# Side-chain substitutions in a nanobody against a DUF1797 protein

The target is a DUF1797 domain-containing protein from Lactobacillaceae, and the sequence used here may be a single domain of it. The site spans strands, a neighbouring helix and adjoining loops, where many acidic side chains surround a few aromatic and aliphatic ones.

Target sequence: MTKSKLMGILNRLIAMLEDESGVEQNRRFEKDGNVACQVTLSQDKETWQLEEYQNNETFSFDDVDLVAIEVYDLLFDN

Starting nanobody (VHH) sequence: EVQLVESGGGLVQPGGSLRLSCAASGFTRSLRLVSWVRQAPGKGLEWIGRIENEDFIEYNPSLESLVTISRDNSKNTLYLQMNSLRAEDTATYYCAREGYISSRNYLAGLAYWGQGTTVTVSS

A model of the two together, with the target as the first chain:
């Protein structure tokens, strides 16, 4: 069975929230062997930044679900 | 450079319908993370809806029965269909690209927007 792609993204993002090291957390997501985006969670865990490498844009979000939706779109839709 | 240009406004009678357009240029991907907002004369901004992608469109609950957001990727254009228009819908309508996407304040992150298109609902 194929695992949920969205669940995989969410699991990685939730791991950033659960990290207690005090270090700013980031994760890179790849498409076809290239980095498609990087997600950074602020030290206070209130703000997500998403850097989209293909279109050279950066967005901020206050909701992990909205980040996951945009990451999914970058990796699997278009 | 991303640019957004609204069009389709005008005078319409109460009970009528109107489709507004938001033409985009400078996008490397399909239109997404764009909101429709409006401002009635002398009032503040009111958020209408936001397209994340074609499968995820959010609406202001007070307007969701009256409006539909859609996208034509071949024309790189976002649409706002409005039905059963009332005098209180008289406003300047804007499409806006968000730099900060909030689930708590839908107006907080509007960074790039057009000059607007004016809709007047009057007999």
């Amino acid at each position: 069975m194929t695992k949920s792609k969205l669940m995989g993204i969410l699991n990685r993002l939730i791991a950033m929230l659960e990290d207690e090291s005090g270090v700013e957390q980031n994760r890179r997501f790849e498409k076809d062997g290239n980095v498609a985006c990087q997600v950074t969670l602020s030290q206070d865990k209130e703000t997500w930044q998403l850097e989209e490498y293909q279109n050279n844009e950066t967005f901020s979000f206050d909701d992990v679900d909205l980040v996951a939706i945009e990451v999914y779109d970058l990796l699997f839709d278009n | 450079e991303v640019q957004l240009v609204e069009s389709g406004g005008g005078l319409v009678q109460p009970g009528g319908s109107l489709r507004l357009s938001c033409a985009a240029s400078g996008f490397t991907r399909s239109l997404r993370l764009v909101s429709w907002v409006r401002q009635a004369p002398g009032k503040g901004l009111e958020w209408i809806g936001r397209i994340e992608n074609e499968d995820f469109i959010e609406y202001n609950p007070s307007l969701e029965s009256l409006v539909t957001i859609s996208r034509d990727n071949s024309k790189n254009t976002l649409y706002l269909q409005m039905n059963s228009l009332r005098a209180e819908d008289t406003a300047t309508y804007y499409c806006a690209r968000e730099g900060y996407i909030s689930s708590r304040n839908y107006l907080a992150g509007l960074a790039y927007w057009g000059q607007g298109t004016t809709v007047t609902v009057s007999s």

All structures and binding outcomes described here come from computational prediction, and none is measured. Residues are numbered sequentially along each chain, without an antibody numbering scheme. Every substitution is in the binder, and each variant is compared with its parent, the best design up to that point.

## G99K

What happens when glycine 99 in the binder's CDR3 becomes lysine?

Prediction: The variant ranks better, and G99K is carried forward. Glycine offers only a backbone hydrogen bond to the backbone of target S60. Lysine keeps that bond, lies against target F59 and adds a hydrogen bond to the backbone of target T58. The gain plausibly comes from covering strand surface that glycine cannot reach.

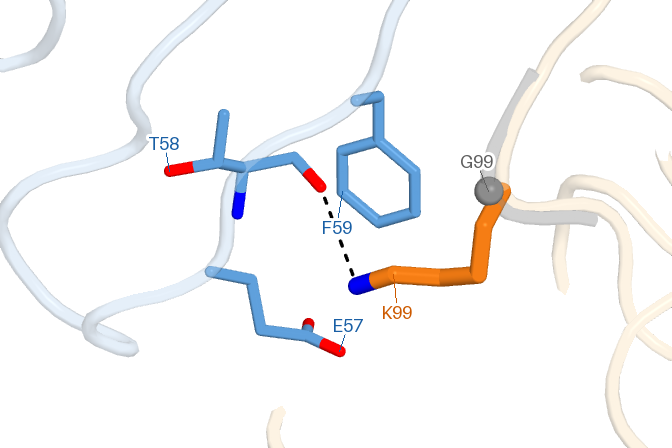
Close-up of G99K, with the old residue in gray, the new side chain in orange and target E57, T58 and F59 in blue. Dashes in these pictures mark polar contacts in a single prediction; the description keeps to bonds found in a majority of the models.

## I101W

How does tryptophan compare with isoleucine at CDR3 position 101?

Prediction: Predicted affinity is lower, so I101 stays. Both residues make backbone hydrogen bonds with target S60 and D62, but isoleucine touches target F59 and F61, whereas tryptophan keeps only F61. Binder R97 also loses contact with F59, and binder R32 loses its salt bridge to target E57. Binder K99 pairs with E57 and gives up its bond to target T58. The broad indole seems to fit poorly and unsettle its neighbours.

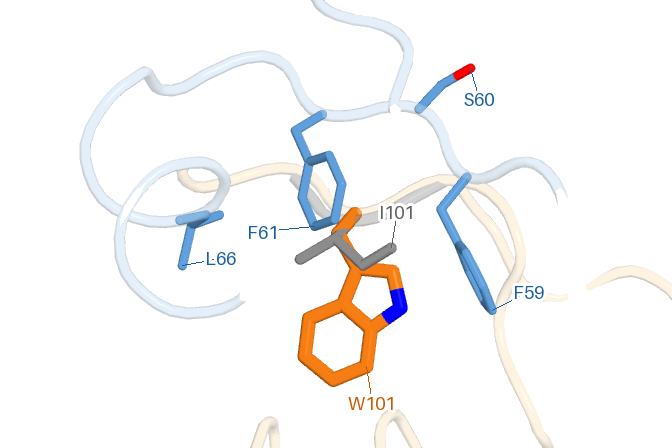
I101W is shown with target F59, S60, F61 and L66.

## S102R

What does arginine do in place of the serine at CDR3 position 102?

Prediction: It brings a large predicted loss. In the parent, S102 makes a hydrogen bond to target D62, while the variant cannot be placed reliably on the target. Arginine complements aspartate in charge, but it may be too long for a spot that suits a small hydroxyl.

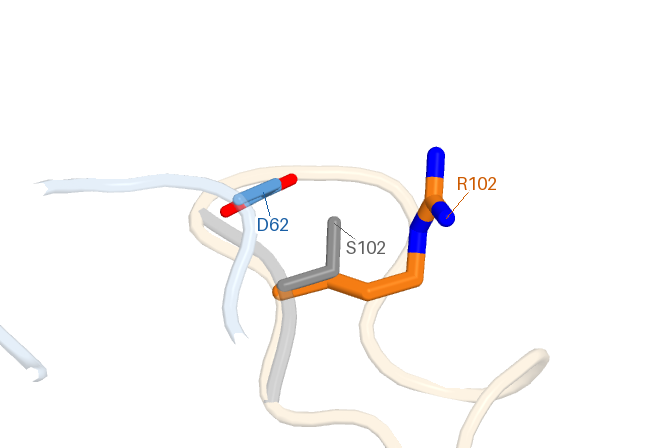
Close-up of S102R with target D62.

## L33V

Does it matter if leucine 33 in CDR1 is shortened to valine?

Prediction: Predicted binding is reduced. Valine still touches target F59, as leucine does, while binder R32 loses its salt bridge to target E57 and settles against target E70. The shorter, beta-branched side chain probably covers the F59 ring less well.

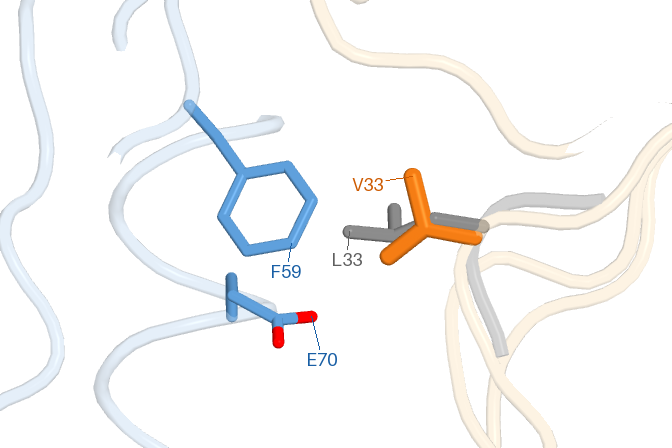
L33V is drawn with target F59 and E70.

## K99M

What follows from exchanging the lysine at CDR3 position 99 for methionine?

Prediction: Predicted binding is essentially unchanged, and the parent keeps K99. Methionine retains the contact with target F59 and the backbone bond to target S60, but lacks the hydrogen bond to target T58. This suggests that a long side chain lying against F59 matters more here than a charged tip.

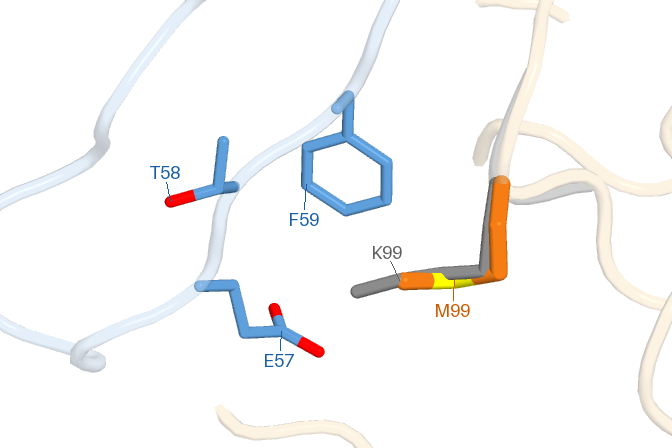
K99M appears alongside target E57, T58 and F59.

## R97V

How does the design fare with valine replacing arginine 97 in CDR3?

Prediction: It ranks worse. Arginine forms a salt bridge with target E57 and rests against target F59, whereas valine makes no lasting contact. Binder K99 picks up E57 and binder R32 leans on target E70, but R32 loses its own bridge to E57, and binder R29 loses its bridges to target E70 and D73. Arginine's reach and charge appear to support a wider network on this acidic face.

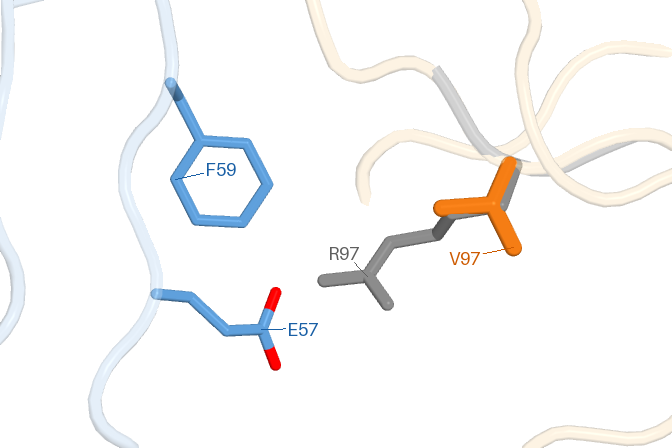
Close-up of R97V with target E57 and F59.

## S102D

What is the effect of aspartate at CDR3 position 102?

Prediction: Predicted affinity decreases sharply, and no dependable binding arrangement emerges. The substitution replaces a hydroxyl that bonds to target D62 with a carboxylate likely to repel it. Since arginine also fares badly, charge alone is an incomplete explanation, and the position seems to favor a small, neutral hydrogen-bond donor.

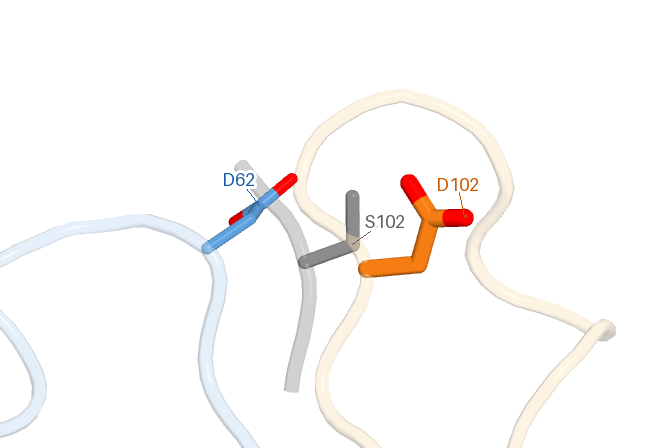
S102D is shown with target D62.

## N53Y

What if asparagine 53 in CDR2 becomes tyrosine?

Prediction: The variant ranks far worse. The parent's asparagine sits against D73 on the target helix, and with tyrosine the modelled complex is too uncertain to yield contacts. One possible reason is that a large, rigid ring has no room so close to the helix.

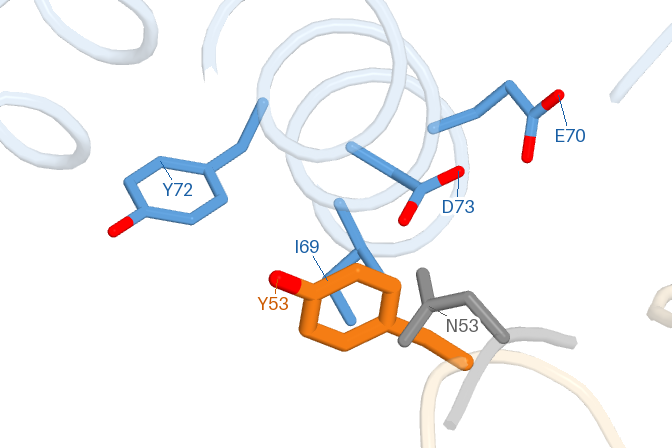
N53Y is drawn with target I69, E70, Y72 and D73.

## F56S

How does serine perform in place of phenylalanine 56 in CDR2?

Prediction: Predicted binding is greatly reduced. Phenylalanine covers target L66 and I69, a hydrophobic patch on the helix, while the serine variant has no well-defined placement. A small polar side chain would leave that patch exposed, probably removing one of the binder's anchors.

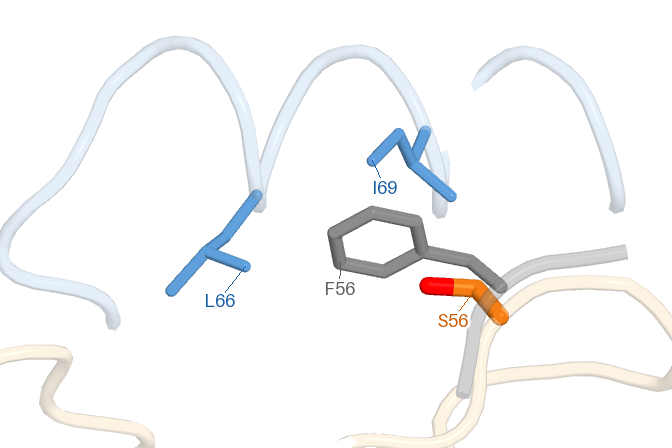
Close-up of F56S with target L66 and I69.

## N53M

What does methionine do at CDR2 position 53?

Prediction: The result is a predicted loss, and N53 stays. Methionine keeps asparagine's contact with target D73 and also reaches target I69, but binder F56 comes away from target L66. Target E57 also changes salt-bridge partner from binder R32 to K99. A flexible chain seems easier to accommodate than tyrosine, although its extra bulk may still disturb F56.

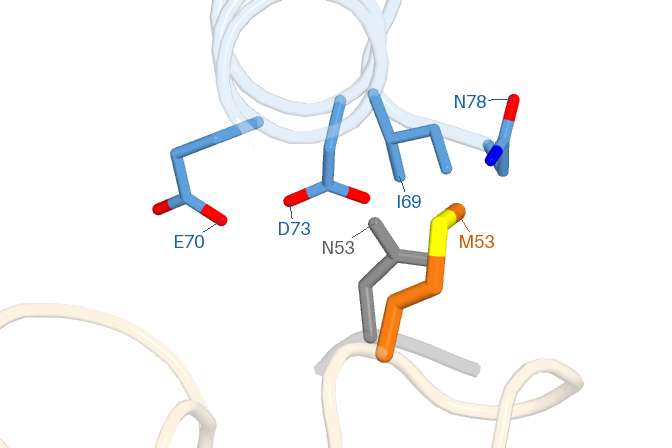
N53M appears with target I69, E70, D73 and N78.

## F56H

How does histidine compare with phenylalanine at CDR2 position 56?

Prediction: Predicted affinity is lower with histidine. Its ring still meets target I69 but no longer touches target L66, and binder R32 gains a contact with target E70. A smaller, more polar ring appears to be only a partial match for this hydrophobic patch.

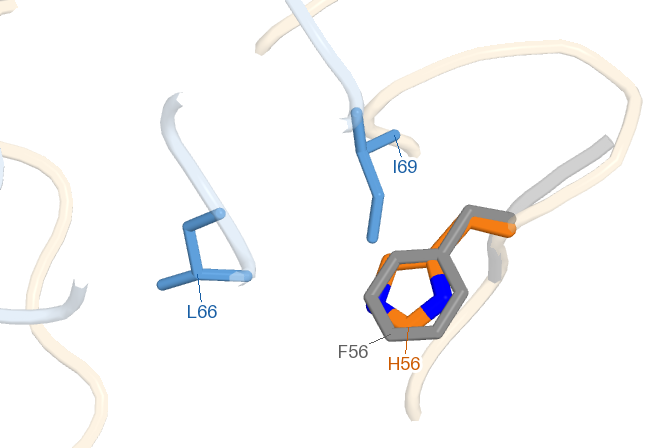
F56H is shown with target L66 and I69.

## F56V

What happens with valine at that same CDR2 position?

Prediction: This variant ranks worse, so F56 remains. Valine reaches target I69 but misses target L66. Binder N53 loses contact with target D73, and binder R32 settles against target E70 while ceding target E57 to binder K99. Taken with serine and histidine, the result suggests that position 56 needs both hydrophobic character and enough size to span the two helix residues.

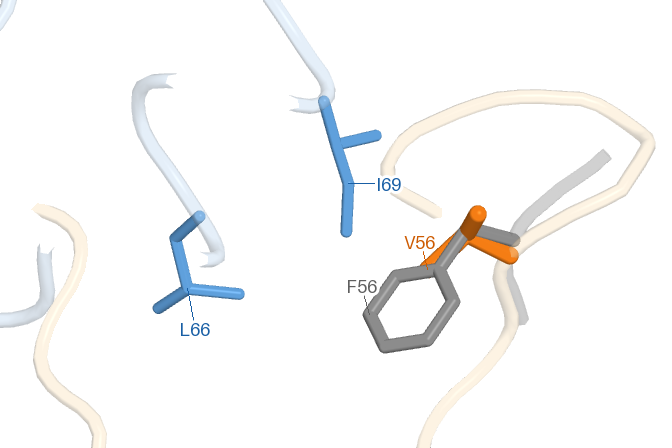
F56V is drawn with target L66 and I69.

## L33G

What comes of replacing leucine 33 in CDR1 with glycine?

Prediction: The predicted loss is large, and the binder's position on the target becomes uncertain. Glycine removes the side chain that touches target F59 and may also loosen the loop. The order of leucine, then valine, then glycine fits a need for hydrophobic bulk at this position.

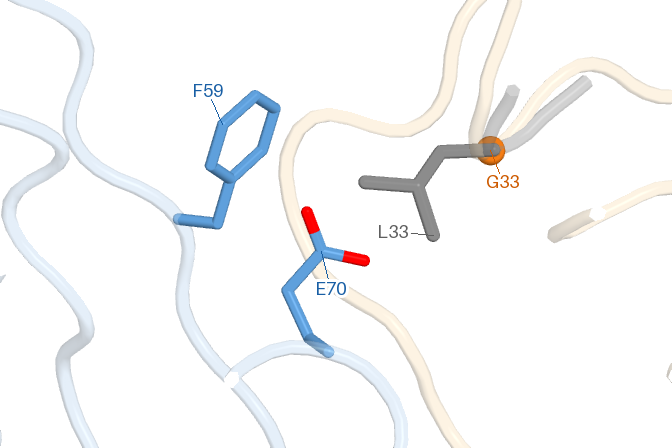
Close-up of L33G with target F59 and E70.

## E52L

How does the design respond when the binder's glutamate 52, in CDR2, becomes leucine?

Prediction: Predicted affinity increases, and E52L joins G99K in the parent. Glutamate only grazes target L66, I69 and E70, and leucine is likewise in faint contact with L66 and E70. The larger changes are nearby, where binder L33 now touches target E70 and binder N53 makes a hydrogen bond to it.

Removing a negative charge beside E70 may let these neighbours approach the helix more comfortably. The predicted gain comes even though binder R29 loses its salt bridge to target E70, binder R32 loses its bridge to target E57, and binder F56 slips off target L66.

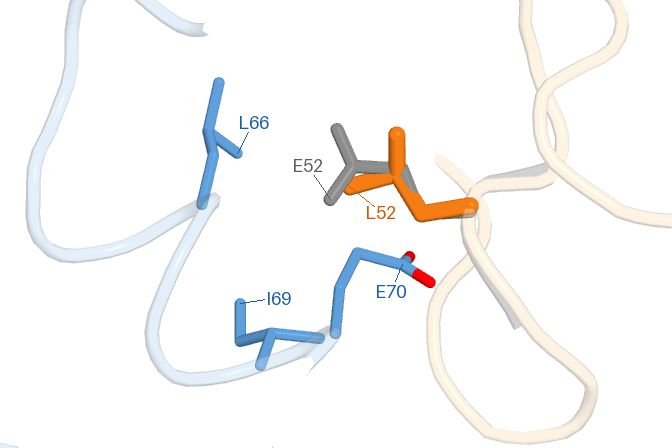
The binder's E52L appears with target L66, I69 and E70.

## R29L

What is the outcome of putting leucine in place of arginine 29 in CDR1?

Prediction: Predicted affinity is much lower, and R29 is retained. In the parent, arginine forms a salt bridge with target D73 and lies along target L74. The leucine variant yields no trustworthy complex. Leucine could in principle supply nonpolar contact but cannot pair with aspartate, which points to arginine's charge and reach as the important features.

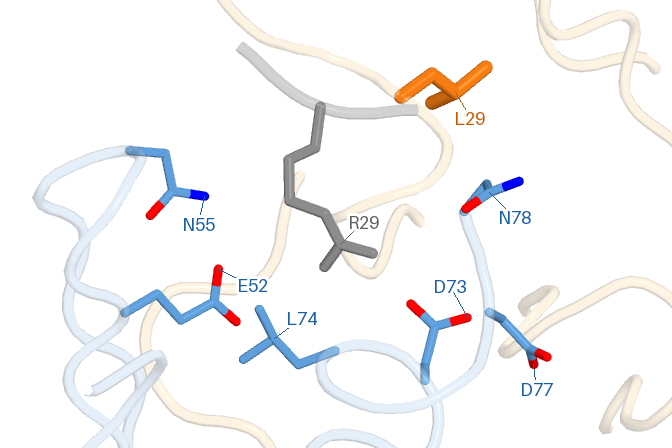
The R29L variant is laid onto the parent's pose, with target E52, N55, D73, L74, D77 and N78 drawn.

## E98I

What does exchanging glutamate 98 in CDR3 for isoleucine do?

Prediction: Predicted binding is improved, and E98I is carried forward. Either residue makes only marginal contact with target F59, so direct contacts do not explain the gain. Elsewhere, binder F56 regains target L66 and binder Y100 gains contact with target F61. Isoleucine may help shape the loop, and shedding a negative charge may ease the approach to an acidic target.

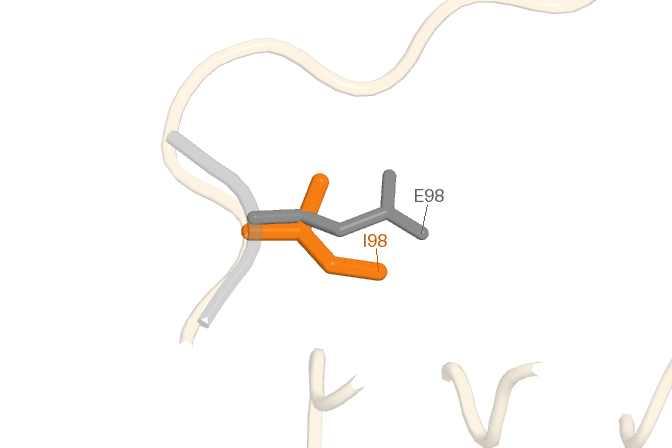
Close-up of E98I, with no target residue near enough to be drawn.

## S30G

Does glycine in place of serine 30 in CDR1 make a difference?

Prediction: The variant ranks about level with the parent, which keeps S30. Neither residue has a persistent contact with the target. The serine hydroxyl therefore appears dispensable, even though it is next to binder R29 in the loop.

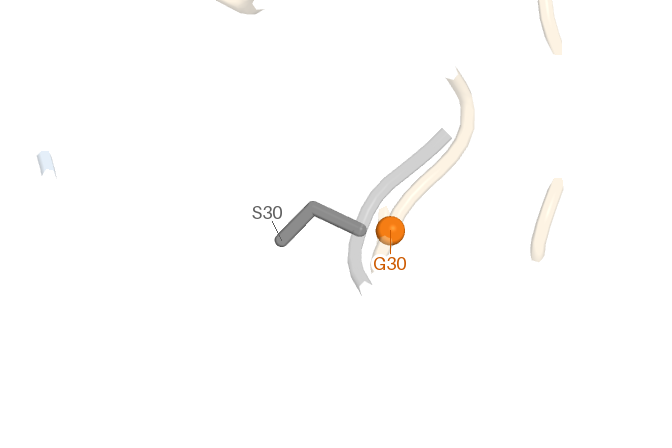
S30G is shown without target residues, as none lies close enough.

## R104Y

How does tyrosine compare with arginine at CDR3 position 104?

Prediction: Predicted affinity stays about the same, and R104 is kept. Arginine both rests against target D62 and forms a salt bridge with it, while tyrosine preserves only the close contact. The bridge seems to add little, perhaps because binder S102 and S103 already offer D62 hydrogen bonds.

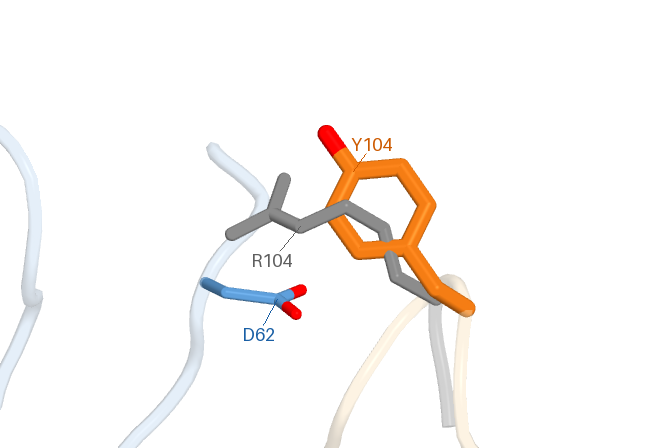
R104Y is drawn with target D62.

## G99K/E52L/E98I

The best design of the series combines G99K/E52L/E98I. It ranks far better than the starting nanobody, and its interface is predicted with confidence.

Final sequence: EVQLVESGGGLVQPGGSLRLSCAASGFTRSLRLVSWVRQAPGKGLEWIGRILNEDFIEYNPSLESLVTISRDNSKNTLYLQMNSLRAEDTATYYCARIKYISSRNYLAGLAYWGQGTTVTVSS

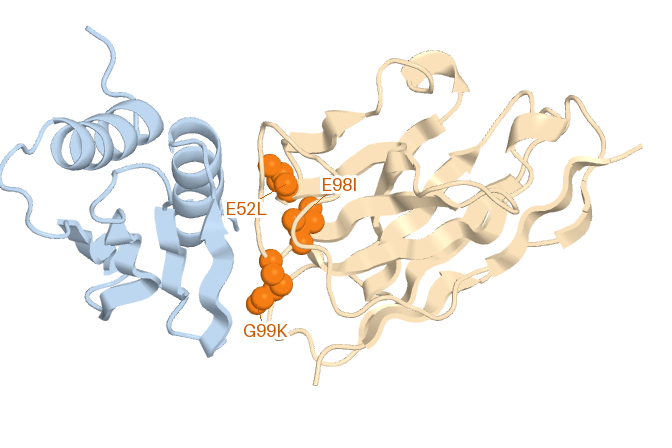
The whole final complex, with the target in pale blue, the binder in pale orange and the side chains of G99K/E52L/E98I as orange spheres.

## What this target wants from a binder

The predictions favor a CDR3 that runs along the target's strand, with binder positions 99 and 101 making backbone hydrogen bonds to target S60 and, for 101, D62. Target F59 is the hub for side-chain contacts, surrounded by binder L33, R97, K99 and I101. Leucine is preferred to smaller residues at 33, and isoleucine to tryptophan at 101. Position 99 favors a long side chain, either lysine or methionine, over glycine.

Against the helix, the predictions favor a large hydrophobic ring at binder position 56 to cover target L66 and I69, with a compact asparagine at 53. Arginines at binder positions 29 and 97 pair with target D73 and E57. Binder R32 bridges to target E52 and E70, although no variant tests it directly. Serine is favored at binder position 102, beside target D62, while positions 30 and 104 tolerate the substitutions tried.

The models disfavor extra bulk at binder positions 53 and 101, either charged residue tried at 102, smaller side chains at 33 and 56, and aliphatic replacements for R29 or R97. They also favor aliphatic residues over glutamate at binder positions 52 and 98, which suggests avoiding negative charge at the margins of this acidic site, even where a side chain hardly meets the target.